Mutating a minibinder against a Microcella sigma factor

The starting design is a helical minibinder of 81 residues that lays its first helix against helices of its target, an RNA polymerase sigma factor from Microcella. A loop and the next two helices extend the interface toward the target's N-terminal region.

Target sequence: MPGGSVVNSSRVAEVDQLVRRESADLLAYFARRVEQPADAADLLSDTLVVIWRRSRDVPRDPHEARLWSFGIARKVMSGHWRSRRRRADAVAKLGEELTTVLSESDQGSLLDVRSAIARLSELDREIMRHVYWEGFSLEETSRLLAMSSATVRSRHHRAKAKLAAELSEQGANS

Starting design: MKKLTLDEKIILHFALFDAEEFLKNPKKSGVPIISSRMLKKIMGDNEEPSLEEYKKFRKLPIEEQIKIVEELKKEIEEKLK

Predicted complex (target, then binder):
Amino acid sequence: MPGGSVVNSSRVAEVDQLVRRESADLLAYFARRVEQPADAADLLSDTLVVIWRRSRDVPRDPHEARLWSFGIARKVMSGHWRSRRRRADAVAKLGEELTTVLSESDQGSLLDVRSAIARLSELDREIMRHVYWEGFSLEETSRLLAMSSATVRSRHHRAKAKLAAELSEQGANS
Amino acid sequence: MKKLTLDEKIILHFALFDAEEFLKNPKKSGVPIISSRMLKKIMGDNEEPSLEEYKKFRKLPIEEQIKIVEELKKEIEEKLK
């Protein structure tokens, strides 16, 4: 009587919609976090495979489905970093990708805010990026990063206040 | 001129930061900020990000990718003025 695989036709449509909706953002997410564009494409492919394998778990709400898909992406990303660490000594050639670019915009106000962003820890930049780039709430960000909500809220508040101070100095007369 | 909210200014400044990171090592990441929903919304681009548009951008010669990111930087900087 229960034909789980047969009911997948509406589930297939839901997964197809999720994939169509989120693939560009997922690819961009990976690409910002890996050195090679081909690695980003591979990670996206891996993520899509997991999404299809777990199609019964896809949330019906589009925003929850997006969050769920990014949770899978972060797990796939974590596996990628563990694998790269094992090869990292062989990839020590990363020195060829030196950060020798020293010039920045000479706009004082723009430079001050960018300097504040650069001084954020990697964790704080990740928190801010999840909120402002990916559009996740602080609660969703805490779930994705596997951190307490209190810690994420505190770090976000302090980082935002630092950036706001720089922006306020530049727009004082507006 | 339109007034940007604090959150919008923060988004634009992170976009500039990400663009600079791309330009430091274009081959390293190869991903610009070009497909961001949040950025498109602020810049008045009503197009949804698409995987096809992203793939087309990534198939361009690196020099063209750099040029596109540099032009985007200028647009963001103008928006922030």

On the binder's first helix, Ile10, Ile11, Phe14 and Phe17 cover a patch that includes target Ile117, Met128 and Tyr132. At either end, binder Asp7 and Asp18 form salt bridges with target Lys160 and Arg129, respectively.

All structures and outcomes here are computed, with no experimental check. Each mutant is made from, and compared with, the best design so far, called the parent.

1. What does S36D do in the binder's loop? Computed binding goes down sharply. Ser36 rests against target Trp133, whereas the aspartate hardly reaches it, and the binder shifts, losing contacts on its first and third helices. A charge may be poorly tolerated beside this aromatic ring.

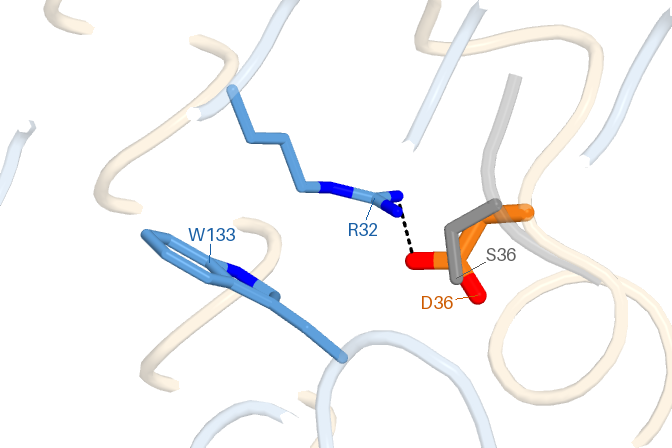
S36D is shown near target Arg32 and Trp133, with the old side chain gray, the new one orange and target residues blue. Each close-up shows one of several predicted models, with close polar atoms joined by dashes; some don't hold up in repeat predictions, and the text doesn't count them.

2. How does K24M, in the first helix, fare? It scores far below the parent. Lys24 has no consistent partner on the target, yet the mutant cannot be placed reliably. The contacts do not explain this loss.

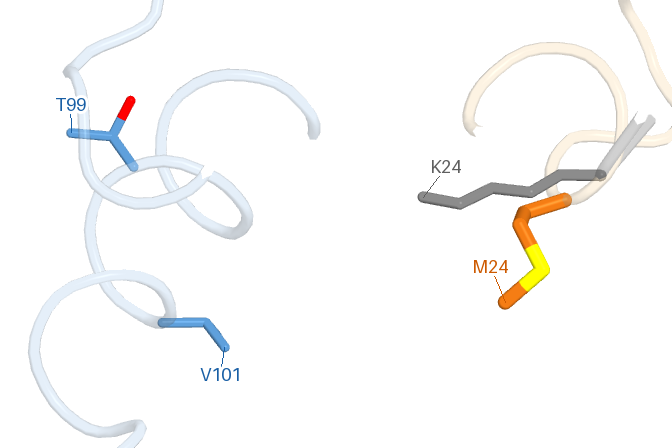
K24M is shown with target Thr99 and Val101.

3. What follows from H13M, in the same helix? Computed binding goes up, and this mutant becomes the parent. Methionine keeps the histidine's contacts with target Val113 and Leu167 and adds Ile117 and Leu163, while binder Ile10 and Ile11 also gain packing. A flexible, nonpolar chain probably suits this hydrophobic pocket better than a polar ring.

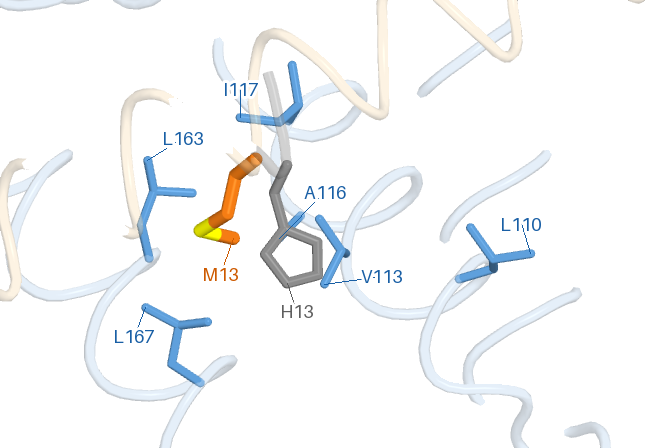
H13M is shown among target Val113, Ile117, Leu163 and Leu167.

4. Where does L39S, in the second helix, leave the design? It scores below the parent. Leu39 leans on target Trp133, which the short, polar serine only grazes, so lost hydrophobic packing is the likely cost.

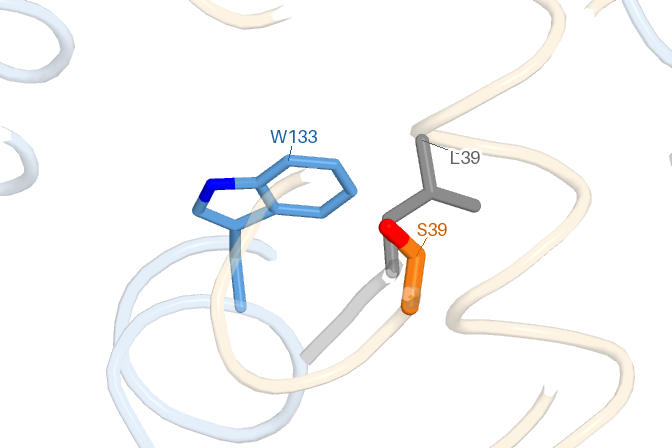
L39S is shown beside target Trp133.

5. What happens with S36R in the loop? The mutant is expected to be a much weaker binder. Residue 36 leaves target Trp133 and hydrogen bonds through its backbone to target Asp25. Its loop neighbors pick up Trp133, but binder Ile10, Ile11 and Phe17 lose contacts. Taken with S36D, this suggests that the position suits a small, uncharged residue.

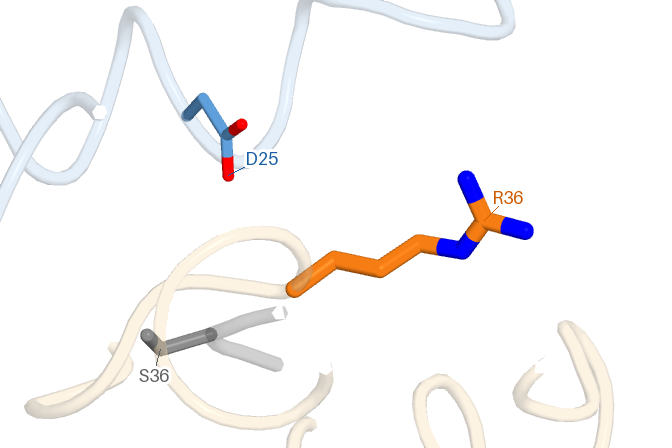
S36R is shown with target Asp25, the old binder laid onto the new pose.

6. How does F14W/E21R, both in the first helix, compare? It scores far below the parent, with no dependable binding arrangement. Phe14 nestles among target Ile117, Met128 and Arg129, while Glu21 has no lasting contact. Tryptophan may be too bulky there, but the two mutations cannot be judged separately.

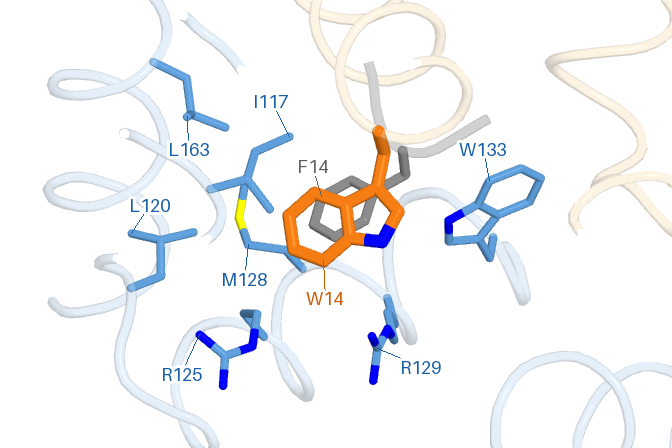
F14W is shown among target Ile117, Met128, Arg129 and Trp133.

7. What comes of D7Y/L51F, in the first and third helices? Computed binding goes down steeply, and the binder's placement becomes uncertain. Tyrosine cannot make Asp7's salt bridge to target Lys160, and phenylalanine may crowd Leu51's site against target Ser23, Leu27 and Leu44. Either or both could be responsible.

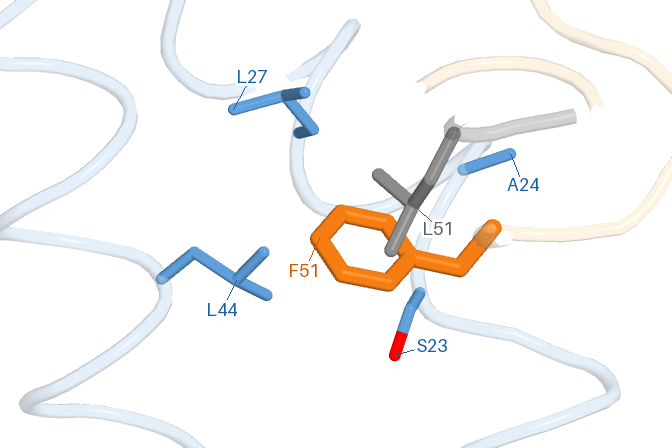
L51F is shown with target Ser23, Ala24, Leu27 and Leu44.

8. What is the effect of P32V in the loop? Computed binding stays about level, and the parent is kept. Pro32 sits against target Ala28, while valine only brushes Ala28 and Ala31, and binder Arg37 loses a salt bridge to target Glu22. These contacts seem to matter little.

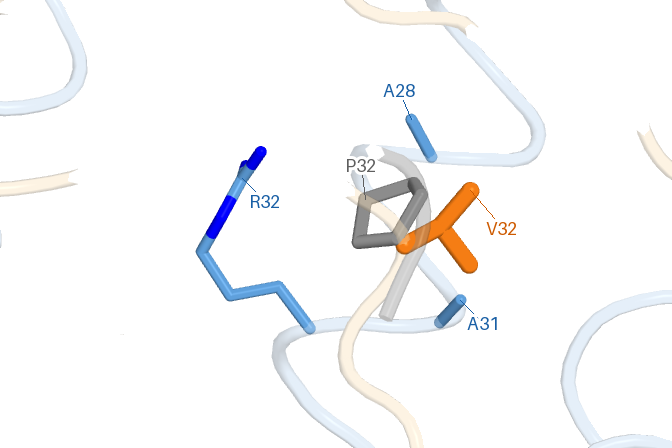
P32V is shown near target Ala28, Ala31 and Arg32.

9. How does K9R, in the first helix, turn out? It scores about the same as the parent and is not adopted. Both side chains lie against target Leu167, presumably through their similar hydrocarbon stems.

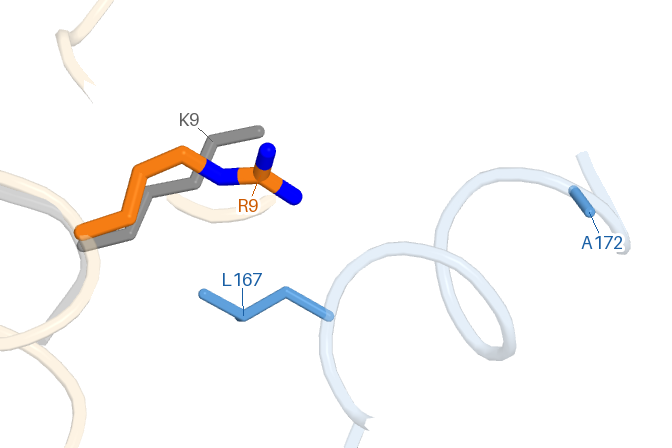
K9R is shown with target Leu167 and Ala172.

10. What does M13L/M38R do in the first and second helices? The mutant is expected to be a stronger binder and becomes the parent. Leu13 stays against target Val113, Ile117 and Leu167, though no longer Leu163. Arg38 trades methionine's packing on target Trp133 for a hydrogen bond to the backbone of Tyr132. Binder Lys28 also gains a salt bridge to target Glu35, and packing along the first helix is redistributed. The new polar contacts may help, but neither mutation can be credited alone.

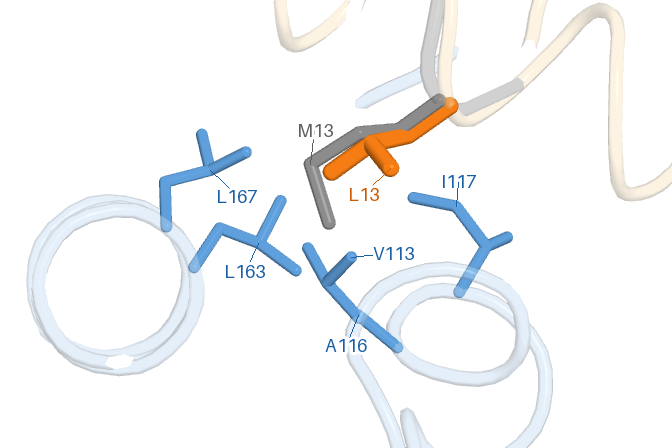
M13L is shown among target Val113, Ile117, Leu163 and Leu167.

11. What about S29D/E77V, in the loop and fourth helix? Computed binding goes down. Glu77 forms a salt bridge with target Arg114, whereas valine touches target Leu110, and binder Glu20 takes over the bridge. Asp29, like the serine, only skims target Glu35, but brings a like charge toward it. Either mutation might account for the drop.

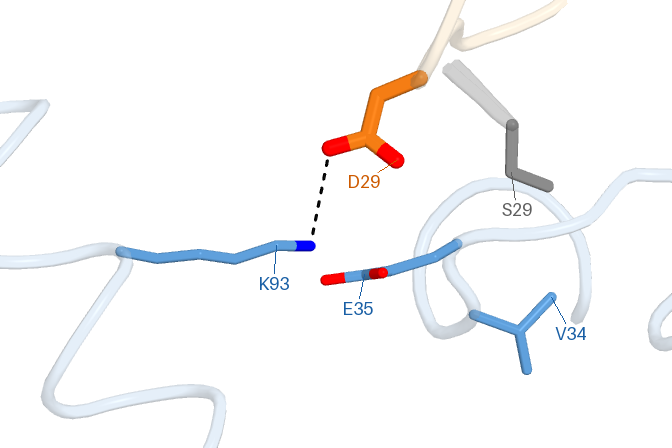
S29D is shown with target Val34, Glu35 and Lys93, the old binder laid onto the new pose.

12. How does E20Q/S29A, in the first helix and loop, fare? It scores level with the parent, which stays. Unlike the glutamate, Gln20 hydrogen bonds to the backbone of target Arg114. Ala29 sits more snugly than serine, meeting target Ala31, Gln36 and Pro37 and making a backbone hydrogen bond with Glu35. Added contacts need not raise predicted binding.

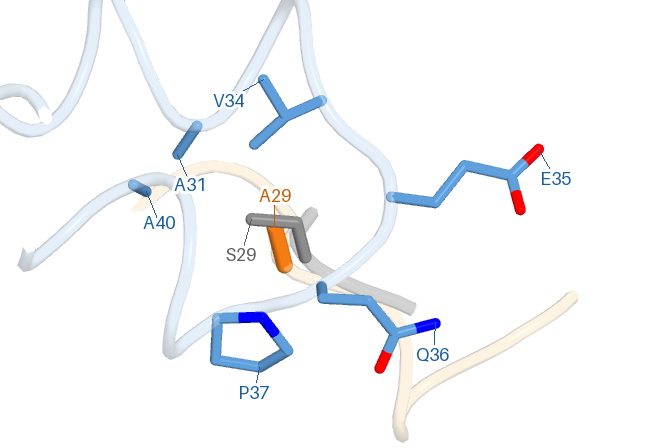
S29A is shown with target Ala31, Glu35, Gln36 and Pro37.

13. What follows from K28H in the loop? Computed binding is essentially unchanged, so the parent remains. Histidine still touches target Glu35 but lacks the lysine's salt bridge, suggesting that this bridge contributes little.

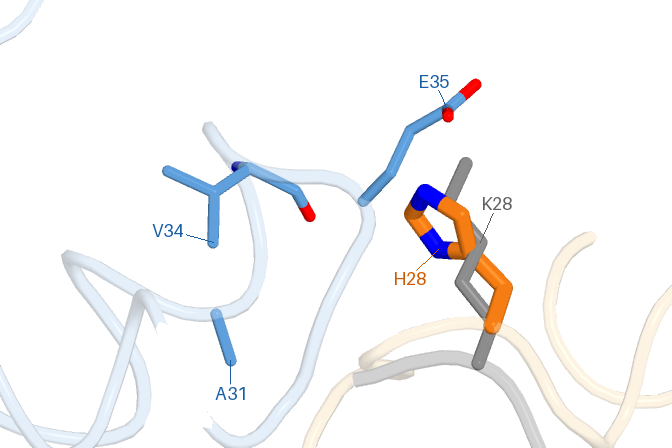
K28H is shown near target Ala31, Val34 and Glu35.

14. Where does L6W/K28R, in the first helix and loop, land? It scores below the parent. Arg28 preserves the bridge to target Glu35, and Trp6 adds target Tyr132 and Leu167 to leucine's contacts with Lys160 and Ala164. However, binder Asp7 loses its bridge to target Lys160, and binder Leu13 loses target Ile117. The large ring may displace its neighbors, although it is not tested alone.

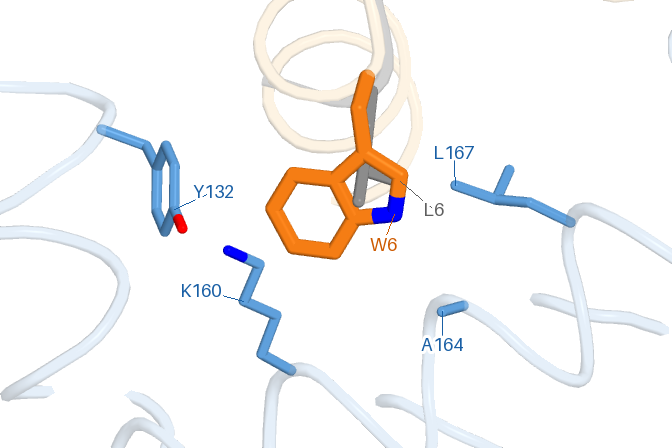
L6W is shown with target Tyr132, Lys160, Ala164 and Leu167.

15. What happens with P32R in the loop? The mutant is expected to be a weaker binder. Proline's packing on target Ala28 and Ala31 gives way to contact with target Arg32, including a hydrogen bond to its backbone. The new charge lies near target Arg129, and binder Asp18 and Lys28 lose bridges to target Arg32 and Glu35. Since valine was tolerated in an earlier parent, repulsion is a likelier cause than losing proline.

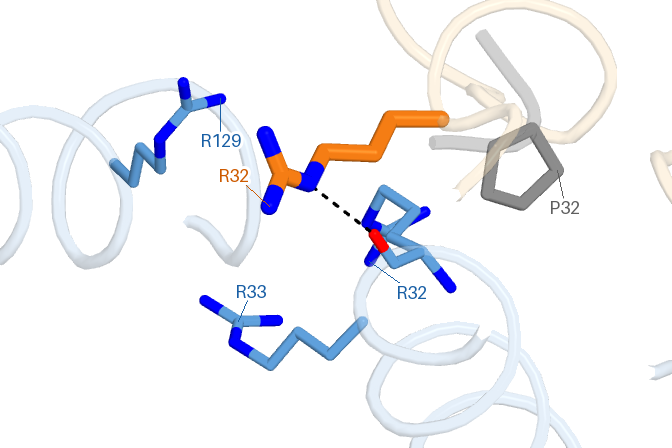
P32R is shown with target Arg32, Arg33 and Arg129, the old binder laid onto the new pose.

16. How does I10L, in the first helix, compare? Computed binding goes down a long way. Leucine retains isoleucine's contacts with target Tyr132 and Leu163 and adds Lys160. Among other gains and losses, binder Ile11 and Leu13 lose target Trp133 and Ile117, respectively. Different branching may unsettle the helix's fit, though the contacts hardly explain so large a fall.

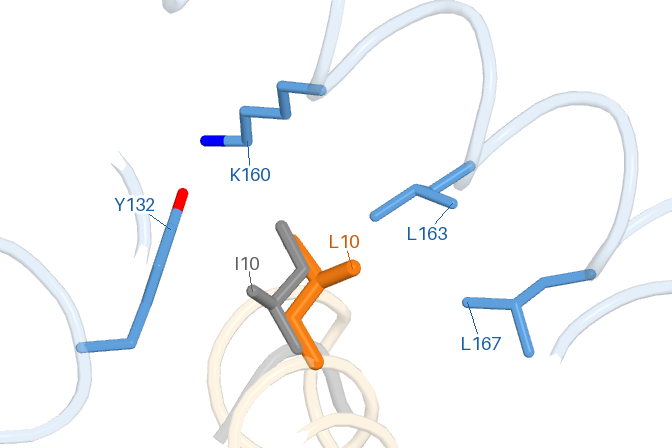
I10L is shown among target Tyr132, Lys160, Leu163 and Leu167.

17. What does D7V do in the same helix? It scores far below the parent, and no trustworthy complex emerges. Asp7 lies against target Tyr132 and pairs with Lys160, a bridge that valine cannot form. This single mutation suggests that the acid matters, in keeping with D7Y/L51F.

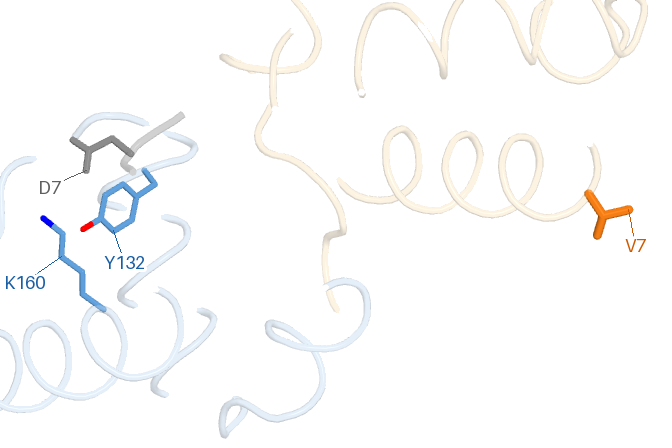
D7V is shown with target Tyr132 and Lys160, the mutant laid onto the parent's pose.

18. What comes of V31L in the loop? It scores about the same as the parent and is not carried forward. Val31 has no persistent contact in this parent, while leucine reaches target Arg32, apparently to little effect.

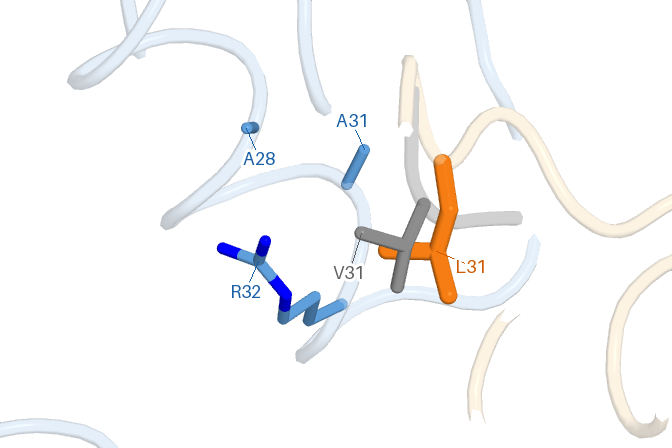
V31L is shown near target Ala28, Ala31 and Arg32.

The best design is mutant 10, which differs from the start by H13L/M38R and is predicted to be a far stronger binder, with a confidently modelled interface.

Final design: MKKLTLDEKIILLFALFDAEEFLKNPKKSGVPIISSRRLKKIMGDNEEPSLEEYKKFRKLPIEEQIKIVEELKKEIEEKLK

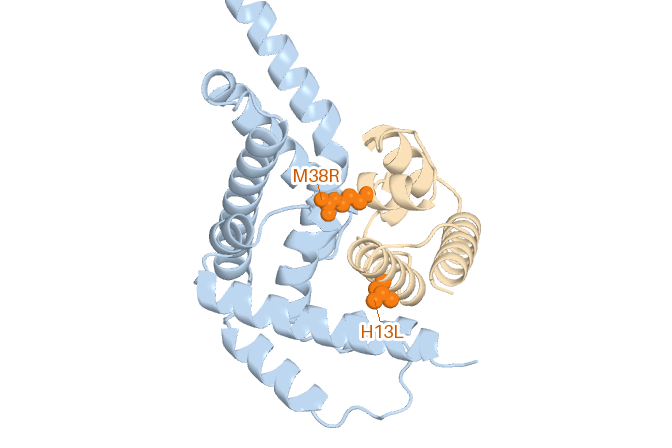
The final complex is shown with the target pale blue, the binder pale orange and the side chains that differ from the start as orange spheres.

The predictions favor an interface carried by a closely fitted, hydrophobic first helix. Binder position 13 prefers an aliphatic chain, leucine or methionine, against target Val113, Ile117 and Leu167. Position 10 prefers isoleucine to leucine beside target Tyr132 and Leu163, and position 7 an aspartate facing target Lys160. The best design also keeps Phe14 and Phe17 on target Ile117, and Asp18 and Glu77 paired with target arginines, though none is tested alone.

Around target Trp133, the predictions favor a small, neutral residue at binder position 36 and a hydrophobic one at 39, with Arg38 reaching the backbone of target Tyr132 as part of the winning pair. They disfavor a charge at 36, arginine at 32, methionine at 24 and, on the weaker evidence of double mutants, larger aromatics at 6, 14 and 51. Positions 9, 28 and 31 tolerate the modest substitutions tried, with no predicted gain.